# Shaping a minibinder for a Ruminococcus WXG100 protein

The target is a Ruminococcus member of the WXG100 family (proteins of 100 residues with WXG), possibly one domain of a longer protein. The site is a largely helical surface with many nonpolar side chains.

Target sequence: MDCMIKNAEVKDAANNIKTTVKDEFLTAGTTFVNSFNAAIADMKGEAKDALEEFFNNNIRDLVSSEESGIPAMVTGFGDLIETNRSQFASVDHSIAESIKGGSQ

The starting binder has 94 residues and four helices: SSISERISESSQESLEDFLERIESSEGDEDEVTELAKDLVFSLADVYVESFAEVLKERFGPSFTAEDAEALAESFKEMLKESPEVQSFLRRLSS

Predicted complex (target, then binder):
Amino acid sequence: MDCMIKNAEVKDAANNIKTTVKDEFLTAGTTFVNSFNAAIADMKGEAKDALEEFFNNNIRDLVSSEESGIPAMVTGFGDLIETNRSQFASVDHSIAESIKGGSQ
Amino acid sequence: SSISERISESSQESLEDFLERIESSEGDEDEVTELAKDLVFSLADVYVESFAEVLKERFGPSFTAEDAEALAESFKEMLKESPEVQSFLRRLSS
């Protein structure tokens, strides 16, 4: 098997990560947001307000934002794999270093 | 079960644990701060484990358990270093 065949398979996997996998992570994040809202729906007063403020400032976008949250990071990881796909077969440290470099 | 269902089940367990422990804290600010950190890191662990399984599935036998652990740790570091998480951790420390 030559490098062109492995590159095509890695490219297809990277595209799947950026689309299907990203959407699964987004669905999980949206489900978590809905579960939180349901769990506090019957709470009242300052305790509810504090939990909502904590959640909205710290958790909601982390788990559910396609622009800045975990779904965006999954897309970014797929992009980094695609950028490095010619070397992927020998790869654990190279991909890990690329992920750290991409966090900027 | 799908990846999203596995993440949702595990993250729901983290949420339920967080809410029970918040109720038990009786408003102790130090305990609430530690519980909030625990929730963020528990969610990161759930997502990291699920992502490692995705990588094993998508890249097959070229991808060892050691590779999965290295990438999962790097993904966890990226989550911890994200502007959203860093802003959150700074708020807890103030």

All structures and binding outcomes here are computed, not measured. Each variant adds binder edits to the running best, initially the starting design.

## 1. Leu15Phe and Leu39His

Binder Leu15 rests against target Phe32, Ser35 and Phe36, while Leu39 grazes target Phe32 and Phe54. Should Leu15Phe with Leu39His go into affinity maturation?

No; the pair is predicted to undermine binding. No reliable pose emerges. Crowding at 15 or polarity at 39 could be responsible.

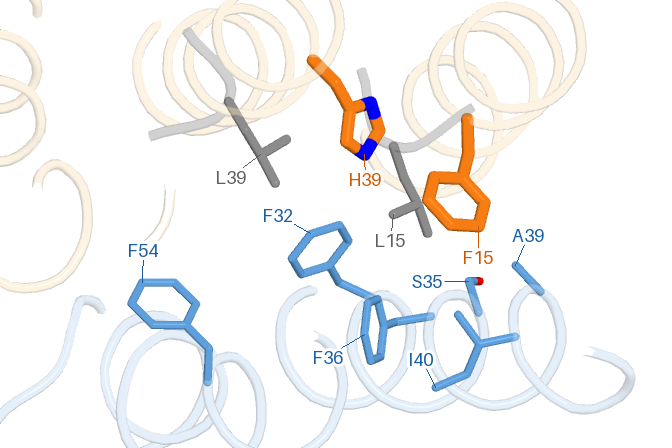
Leu15Phe and Leu39His near target Phe32, Phe36 and Phe54, with old side chains gray, new ones orange and target residues blue. These views use one predicted model apiece and draw its polar contacts as dashes; the discussion ignores those that don't recur across predictions.

## 2. Ser82Thr and Arg91Lys

Binder Ser82 brushes target Met73, and Arg91 hydrogen-bonds to target Asn58 and the Asn57 backbone. Could Ser82Thr with Arg91Lys cost the binder some grip?

No, the predicted grip stays about the same, and the running best stands. Thr82 makes no lasting contact and Lys91 only skims Asn57, so those hydrogen bonds appear dispensable.

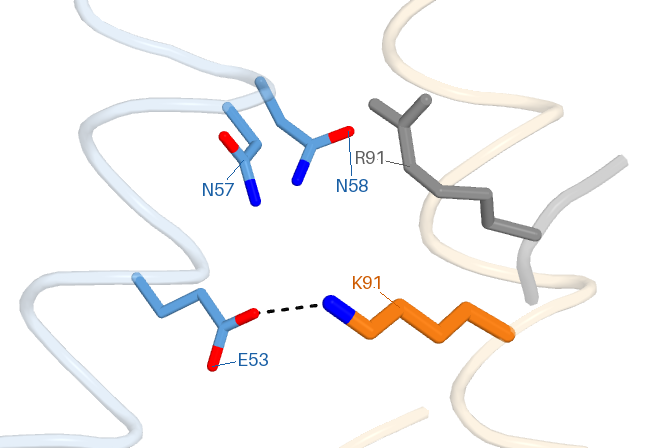
Arg91Lys beside target Asn57 and Asn58.

## 3. Tyr47Lys and Arg58Tyr

Binder Tyr47 lies against target Phe25 and Ile70, and Arg58 hydrogen-bonds to target Asn16. What do Tyr47Lys and Arg58Tyr do to affinity?

They reduce predicted affinity and leave the pose uncertain. Burying lysine's charge among nonpolar residues is probably costly, though either edit could be at fault.

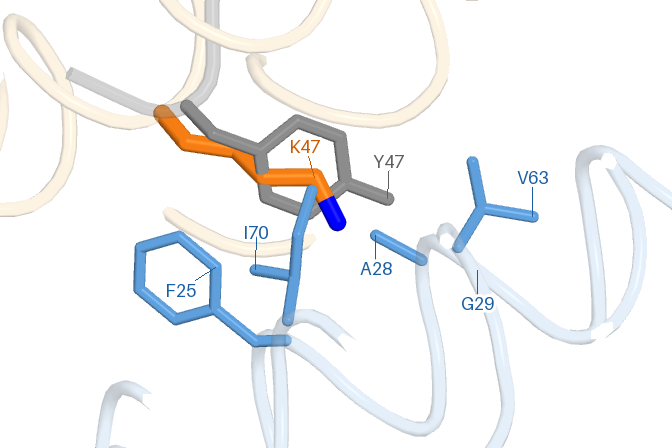
Tyr47Lys near target Phe25 and Ile70.

## 4. Glu81Asp

Binder Glu81, in helix 3, has no stable target contact. Would you expect Glu81Asp to help the binder engage?

No, predicted engagement seems unaffected, and the edit is not kept. Aspartate preserves the charge and likewise makes no lasting contact.

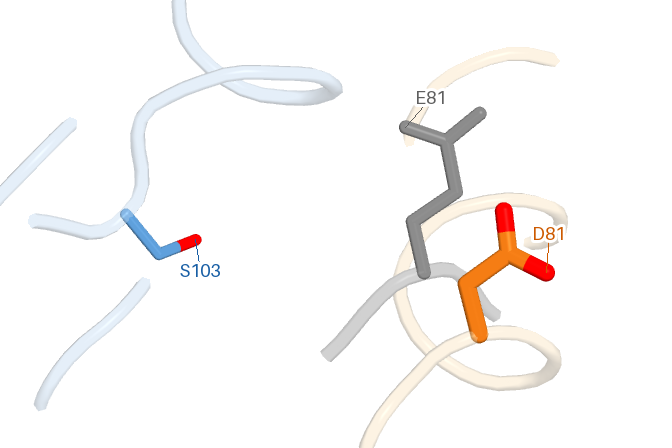
Glu81Asp with target Ser103.

## 5. Tyr47Phe and Phe59Ser

Binder Tyr47 meets target Phe25 and Ile70, while loop residue Phe59 covers target Val10, Ala13, Ile17, Ile81 and Phe88. How does Tyr47Phe with Phe59Ser stack up against the running best?

It falls behind on predicted binding, with no dependable pose. Losing the large ring at 59 is a plausible cause, but the tyrosine hydroxyl disappears too.

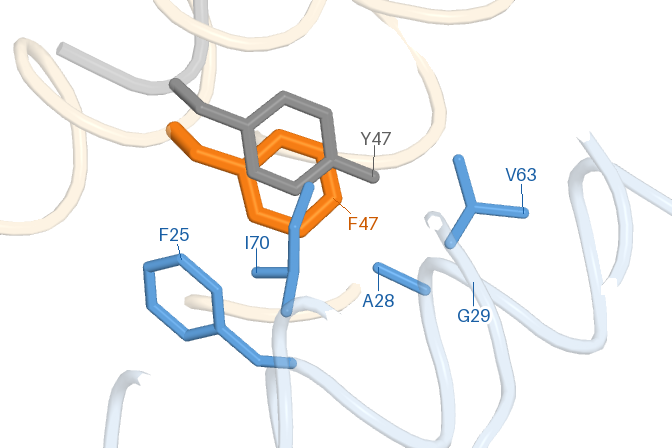
Tyr47Phe near target Phe25 and Ile70.

## 6. Leu15Lys and Tyr47Met

Binder Leu15 and Tyr47 touch the patches around target Phe32 and Phe25, respectively. Should Leu15Lys with Tyr47Met go forward?

No; together they seem to weaken modelled binding, and the binder cannot be placed reliably. One edit brings charge to a nonpolar patch and the other removes a ring, so either could hurt.

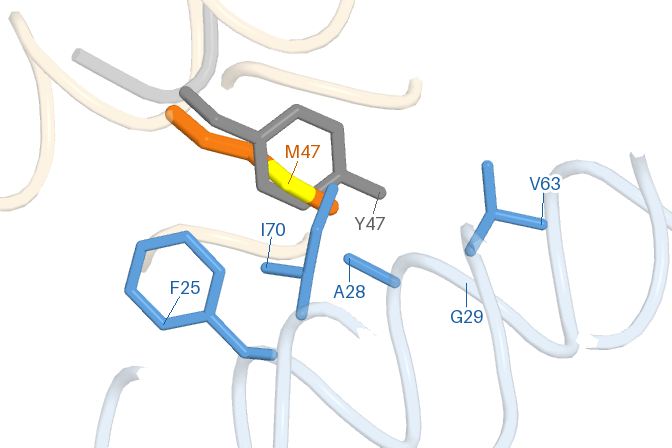
Tyr47Met near target Phe25 and Ile70.

## 7. Ile7Phe

Binder Ile7, in helix 1, sits against target Phe25 and Ala28. Could Ile7Phe loosen the grip?

Yes, the predicted grip loosens, and no trustworthy pose is found. A rigid ring may fit this spot less well than isoleucine.

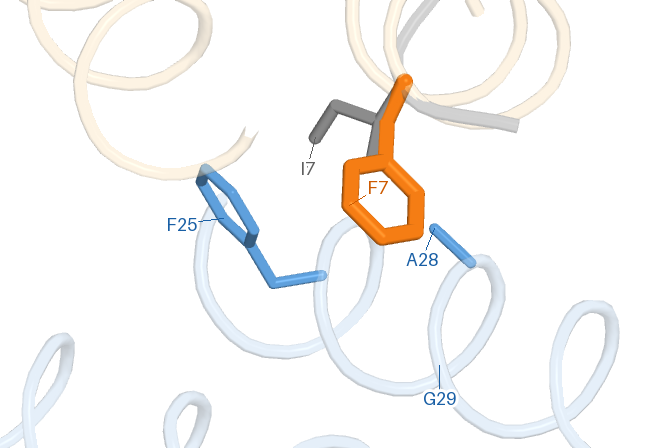
Ile7Phe near target Phe25 and Ala28.

## 8. Asp67Glu

Binder Asp67, in helix 3, makes no consistent target contact. What does Asp67Glu do to affinity?

It raises predicted affinity and joins the running best. The longer Glu67 just reaches target Val91, Asp92 and His93, and binder Leu71 gains contact with target Phe88. These small changes do not clearly explain the gain.

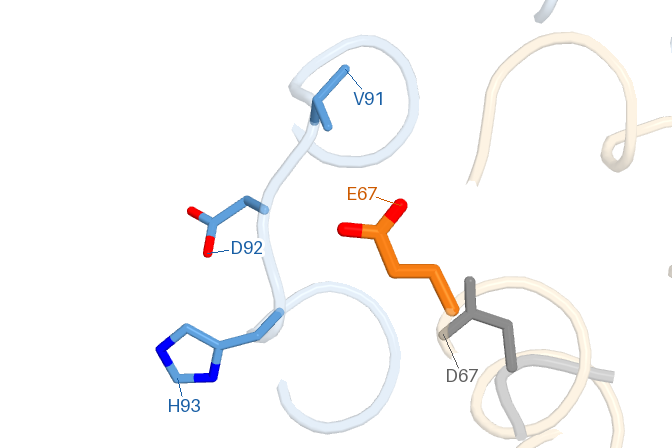
Asp67Glu near target Val91, Asp92 and His93, with the old binder laid onto the new pose.

## 9. Ser11Met

Binder Ser11, in helix 1, touches target Phe32. Would you expect Ser11Met to help engagement?

Yes, it is predicted to help greatly, and it is carried forward. Met11 reaches both Phe32 and target Val63, probably filling a nonpolar space that serine leaves open. Binder Phe18 and Leu39 also settle against target Phe54, although some contacts near the binder's N-terminus are lost.

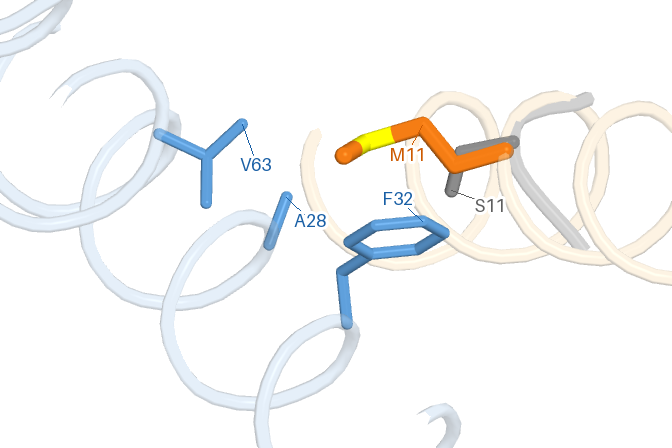
Ser11Met beside target Phe32 and Val63.

## 10. Met78Phe

Binder Met78, in helix 3, contacts target Met73 and Phe77. How does Met78Phe compare with the running best?

It trails on predicted binding. Phe78 keeps Phe77 but trades Met73 for target Leu80, and binder Phe18 and Leu39 lose target Phe54. The stiffer side chain may disturb how the helices sit.

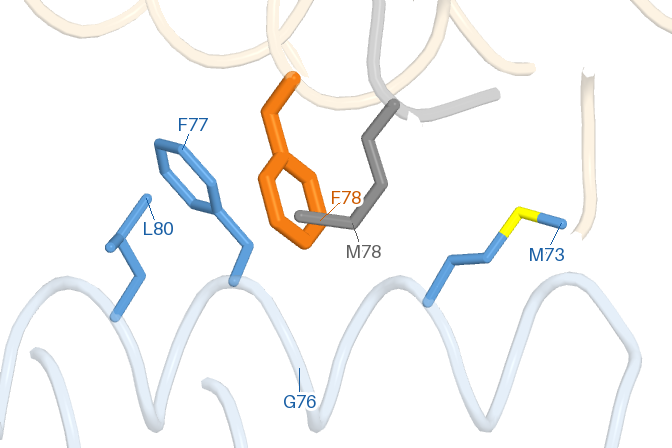
Met78Phe among target Met73, Phe77 and Leu80.

## 11. Ile7Phe

Binder Ile7 still touches target Phe25 and Ala28, now with Met11 a turn away. Should Ile7Phe be adopted in this setting?

No; it is again predicted to undermine binding. Phe7 keeps both partners, but binder Met11 loses target Val63, and binder Ile3 and Ser4 each lose a contact. The ring may push its neighbors out of place.

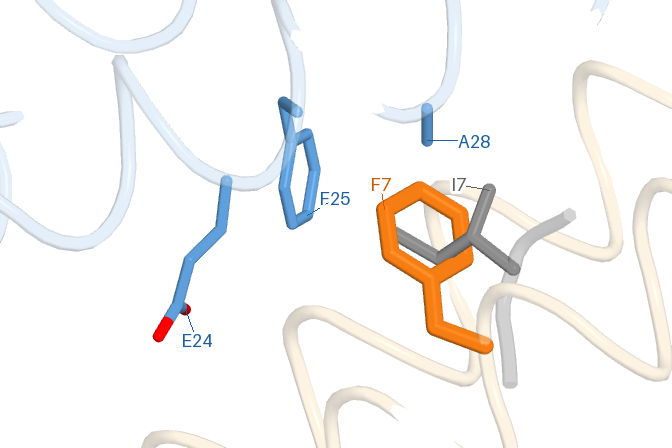
Ile7Phe beside target Glu24, Phe25 and Ala28.

## 12. Val40Phe and Leu71Lys

Binder Val40 meets target Ile59, and Leu71 nestles among target Phe77, Ile81 and Phe88. Could Val40Phe with Leu71Lys cost some grip?

Yes, the predicted grip loosens sharply. Phe40 adds target Phe54, Asn58 and Leu62, but Lys71 merely grazes Phe77, and binder Phe18 and Leu39 lose Phe54. Charge at 71, crowding at 40 or both could explain it.

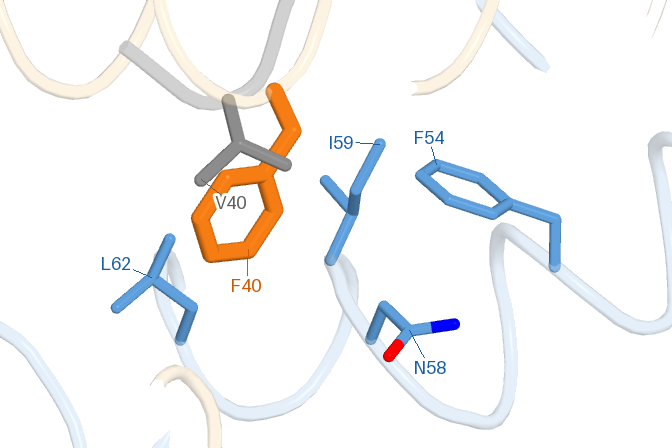
Val40Phe among target Phe54, Asn58, Ile59 and Leu62.

## 13. Leu15Lys

Binder Leu15 remains against target Phe32, Ser35 and Phe36. What does Leu15Lys alone do to affinity?

It greatly reduces predicted affinity, leaving no credible pose. The likely reason is that a charged amine must give up water to sit beside two aromatic rings.

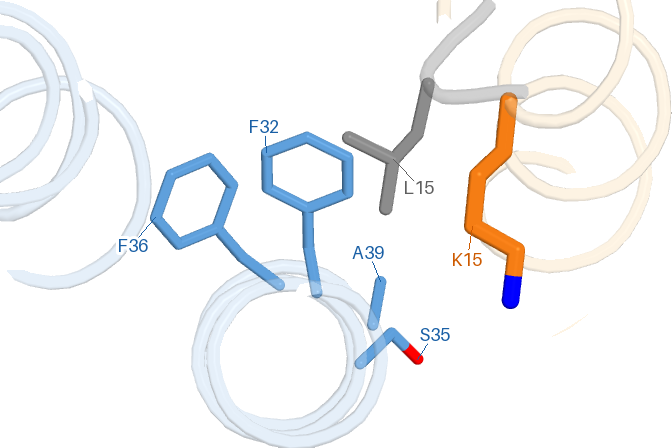
Leu15Lys near target Phe32 and Phe36, with the variant laid onto the earlier design's pose.

## 14. Ile22Phe and Pro61Gly

Binder Ile22 has no persistent target contact, and loop residue Pro61 skims target Lys6 and Glu9. Would you expect Ile22Phe with Pro61Gly to help?

Yes, the pair should aid modelled engagement, and both join the running best. Phe22 reaches target Ala47 and Leu51, while Gly61 only brushes Glu9. Extra nonpolar coverage may be the reason, though a more flexible loop could contribute.

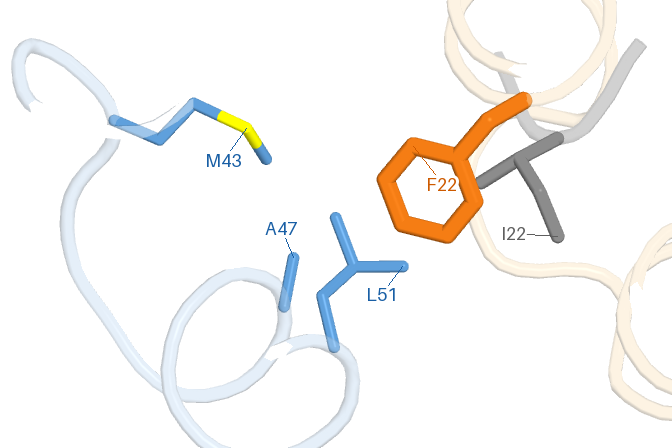
Ile22Phe beside target Ala47 and Leu51.

## 15. Met11Tyr and Ser62Lys

Binder Met11 contacts target Phe32 and Val63, while Ser62 touches target Glu9 and hydrogen-bonds to its backbone. How does Met11Tyr with Ser62Lys stack up?

It is behind the running best on predicted binding. Tyr11 adds target Ala28, Lys62 leaves Glu9 to graze target Met4, and the pose shifts. Binder Arg58 loses its salt bridge to target Glu24. Either bulkier side chain might force the move.

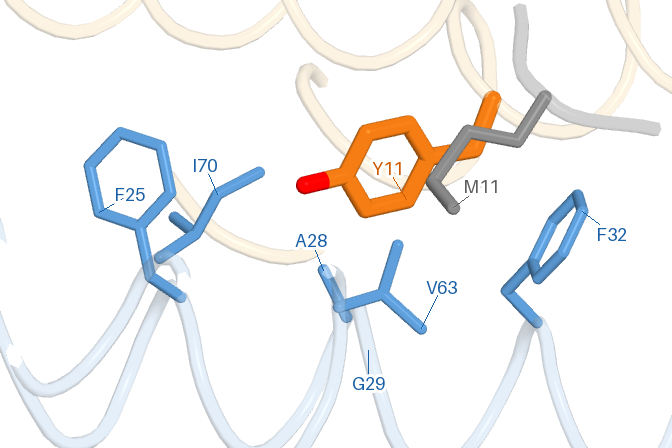
Met11Tyr among target Ala28, Phe32 and Val63.

## 16. Tyr47Val

Binder Tyr47, in helix 2, still leans on target Phe25 and Ile70. Should Tyr47Val go into affinity maturation?

No; it seems to weaken predicted binding. Val47 keeps both partners, but binder Met11 loses target Val63 and binder Leu79 loses Ile70. Tyrosine's size may support the surrounding packing.

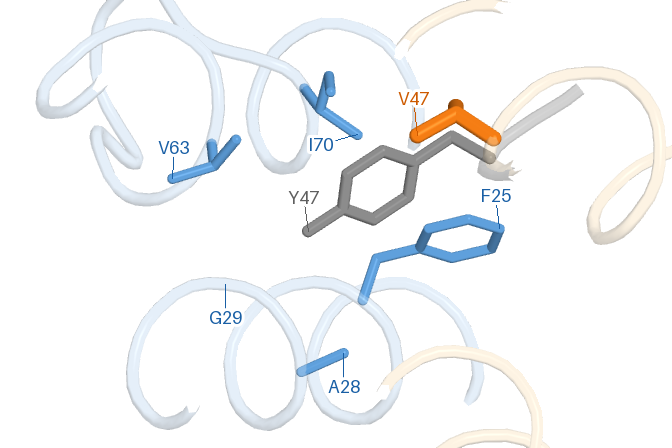
Tyr47Val near target Phe25, Val63 and Ile70.

## 17. Phe51Met and Ser62Ala

Binder Phe51 contacts target Ile17, Phe25 and Phe77, and Ser62 hydrogen-bonds to the backbone of target Glu9. Could Phe51Met with Ser62Ala cost some grip?

No, the predicted grip tightens, and both edits are kept. Met51 trades Ile17 for target Val74, and binder Phe75 gains Phe25. Ala62 touches target Glu9 and Val10, and its backbone hydrogen-bonds to target Lys6. Both may allow a closer fit, but their contributions cannot be separated.

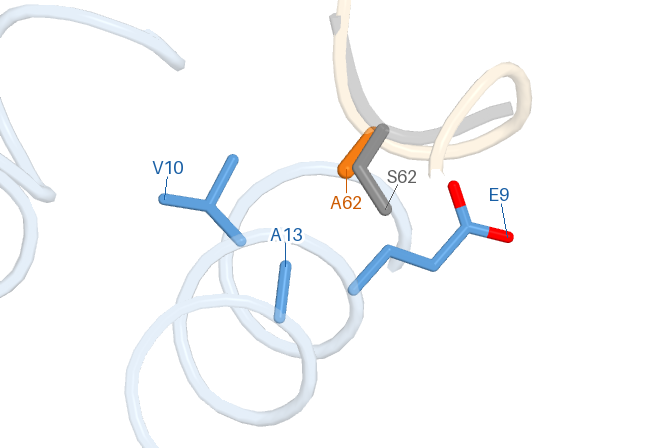
Ser62Ala beside target Glu9, Val10 and Ala13.

## What does this target want from a binder?

The best design carries Ser11Met, Ile22Phe, Phe51Met, Pro61Gly, Ser62Ala and Asp67Glu. It has a confidently modelled interface and is predicted to bind far better than the start.

Final sequence: SSISERISESMQESLEDFLERFESSEGDEDEVTELAKDLVFSLADVYVESMAEVLKERFGGAFTAEEAEALAESFKEMLKESPEVQSFLRRLSS

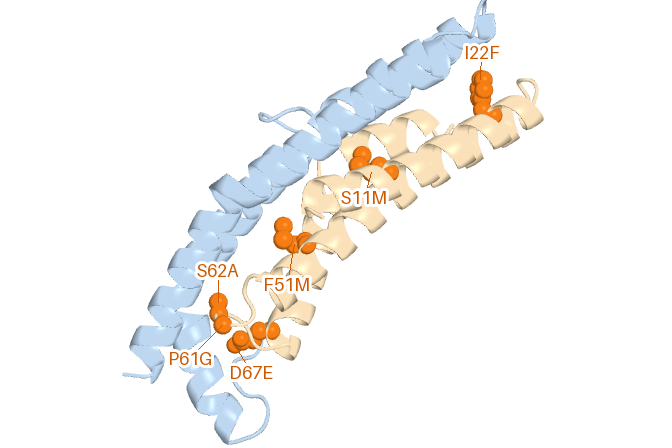
The final complex, with the target pale blue, the binder pale orange and side chains that differ from the start as orange spheres.

The predictions favor well-fitted nonpolar side chains along binder helix 1: isoleucine at 7 against target Phe25, methionine at 11 between target Phe32 and Val63, and leucine at 15 beside target Phe32 and Phe36. They also favor tyrosine at binder 47 and methionine at 78, near target Ile70 and Met73 respectively, and glutamate at 67, which ends up in a salt bridge with target Lys6.

Support for binder Phe22, Met51, Gly61 and Ala62, and for retaining nonpolar Phe59 and Leu71, comes only from paired edits. Binder positions 81, 82 and 91 seem to tolerate conservative changes.

The predictions argue against lysine facing nonpolar patches, most clearly at binder 15, against phenylalanine at 7 or 78, and against shrinking 47 to valine.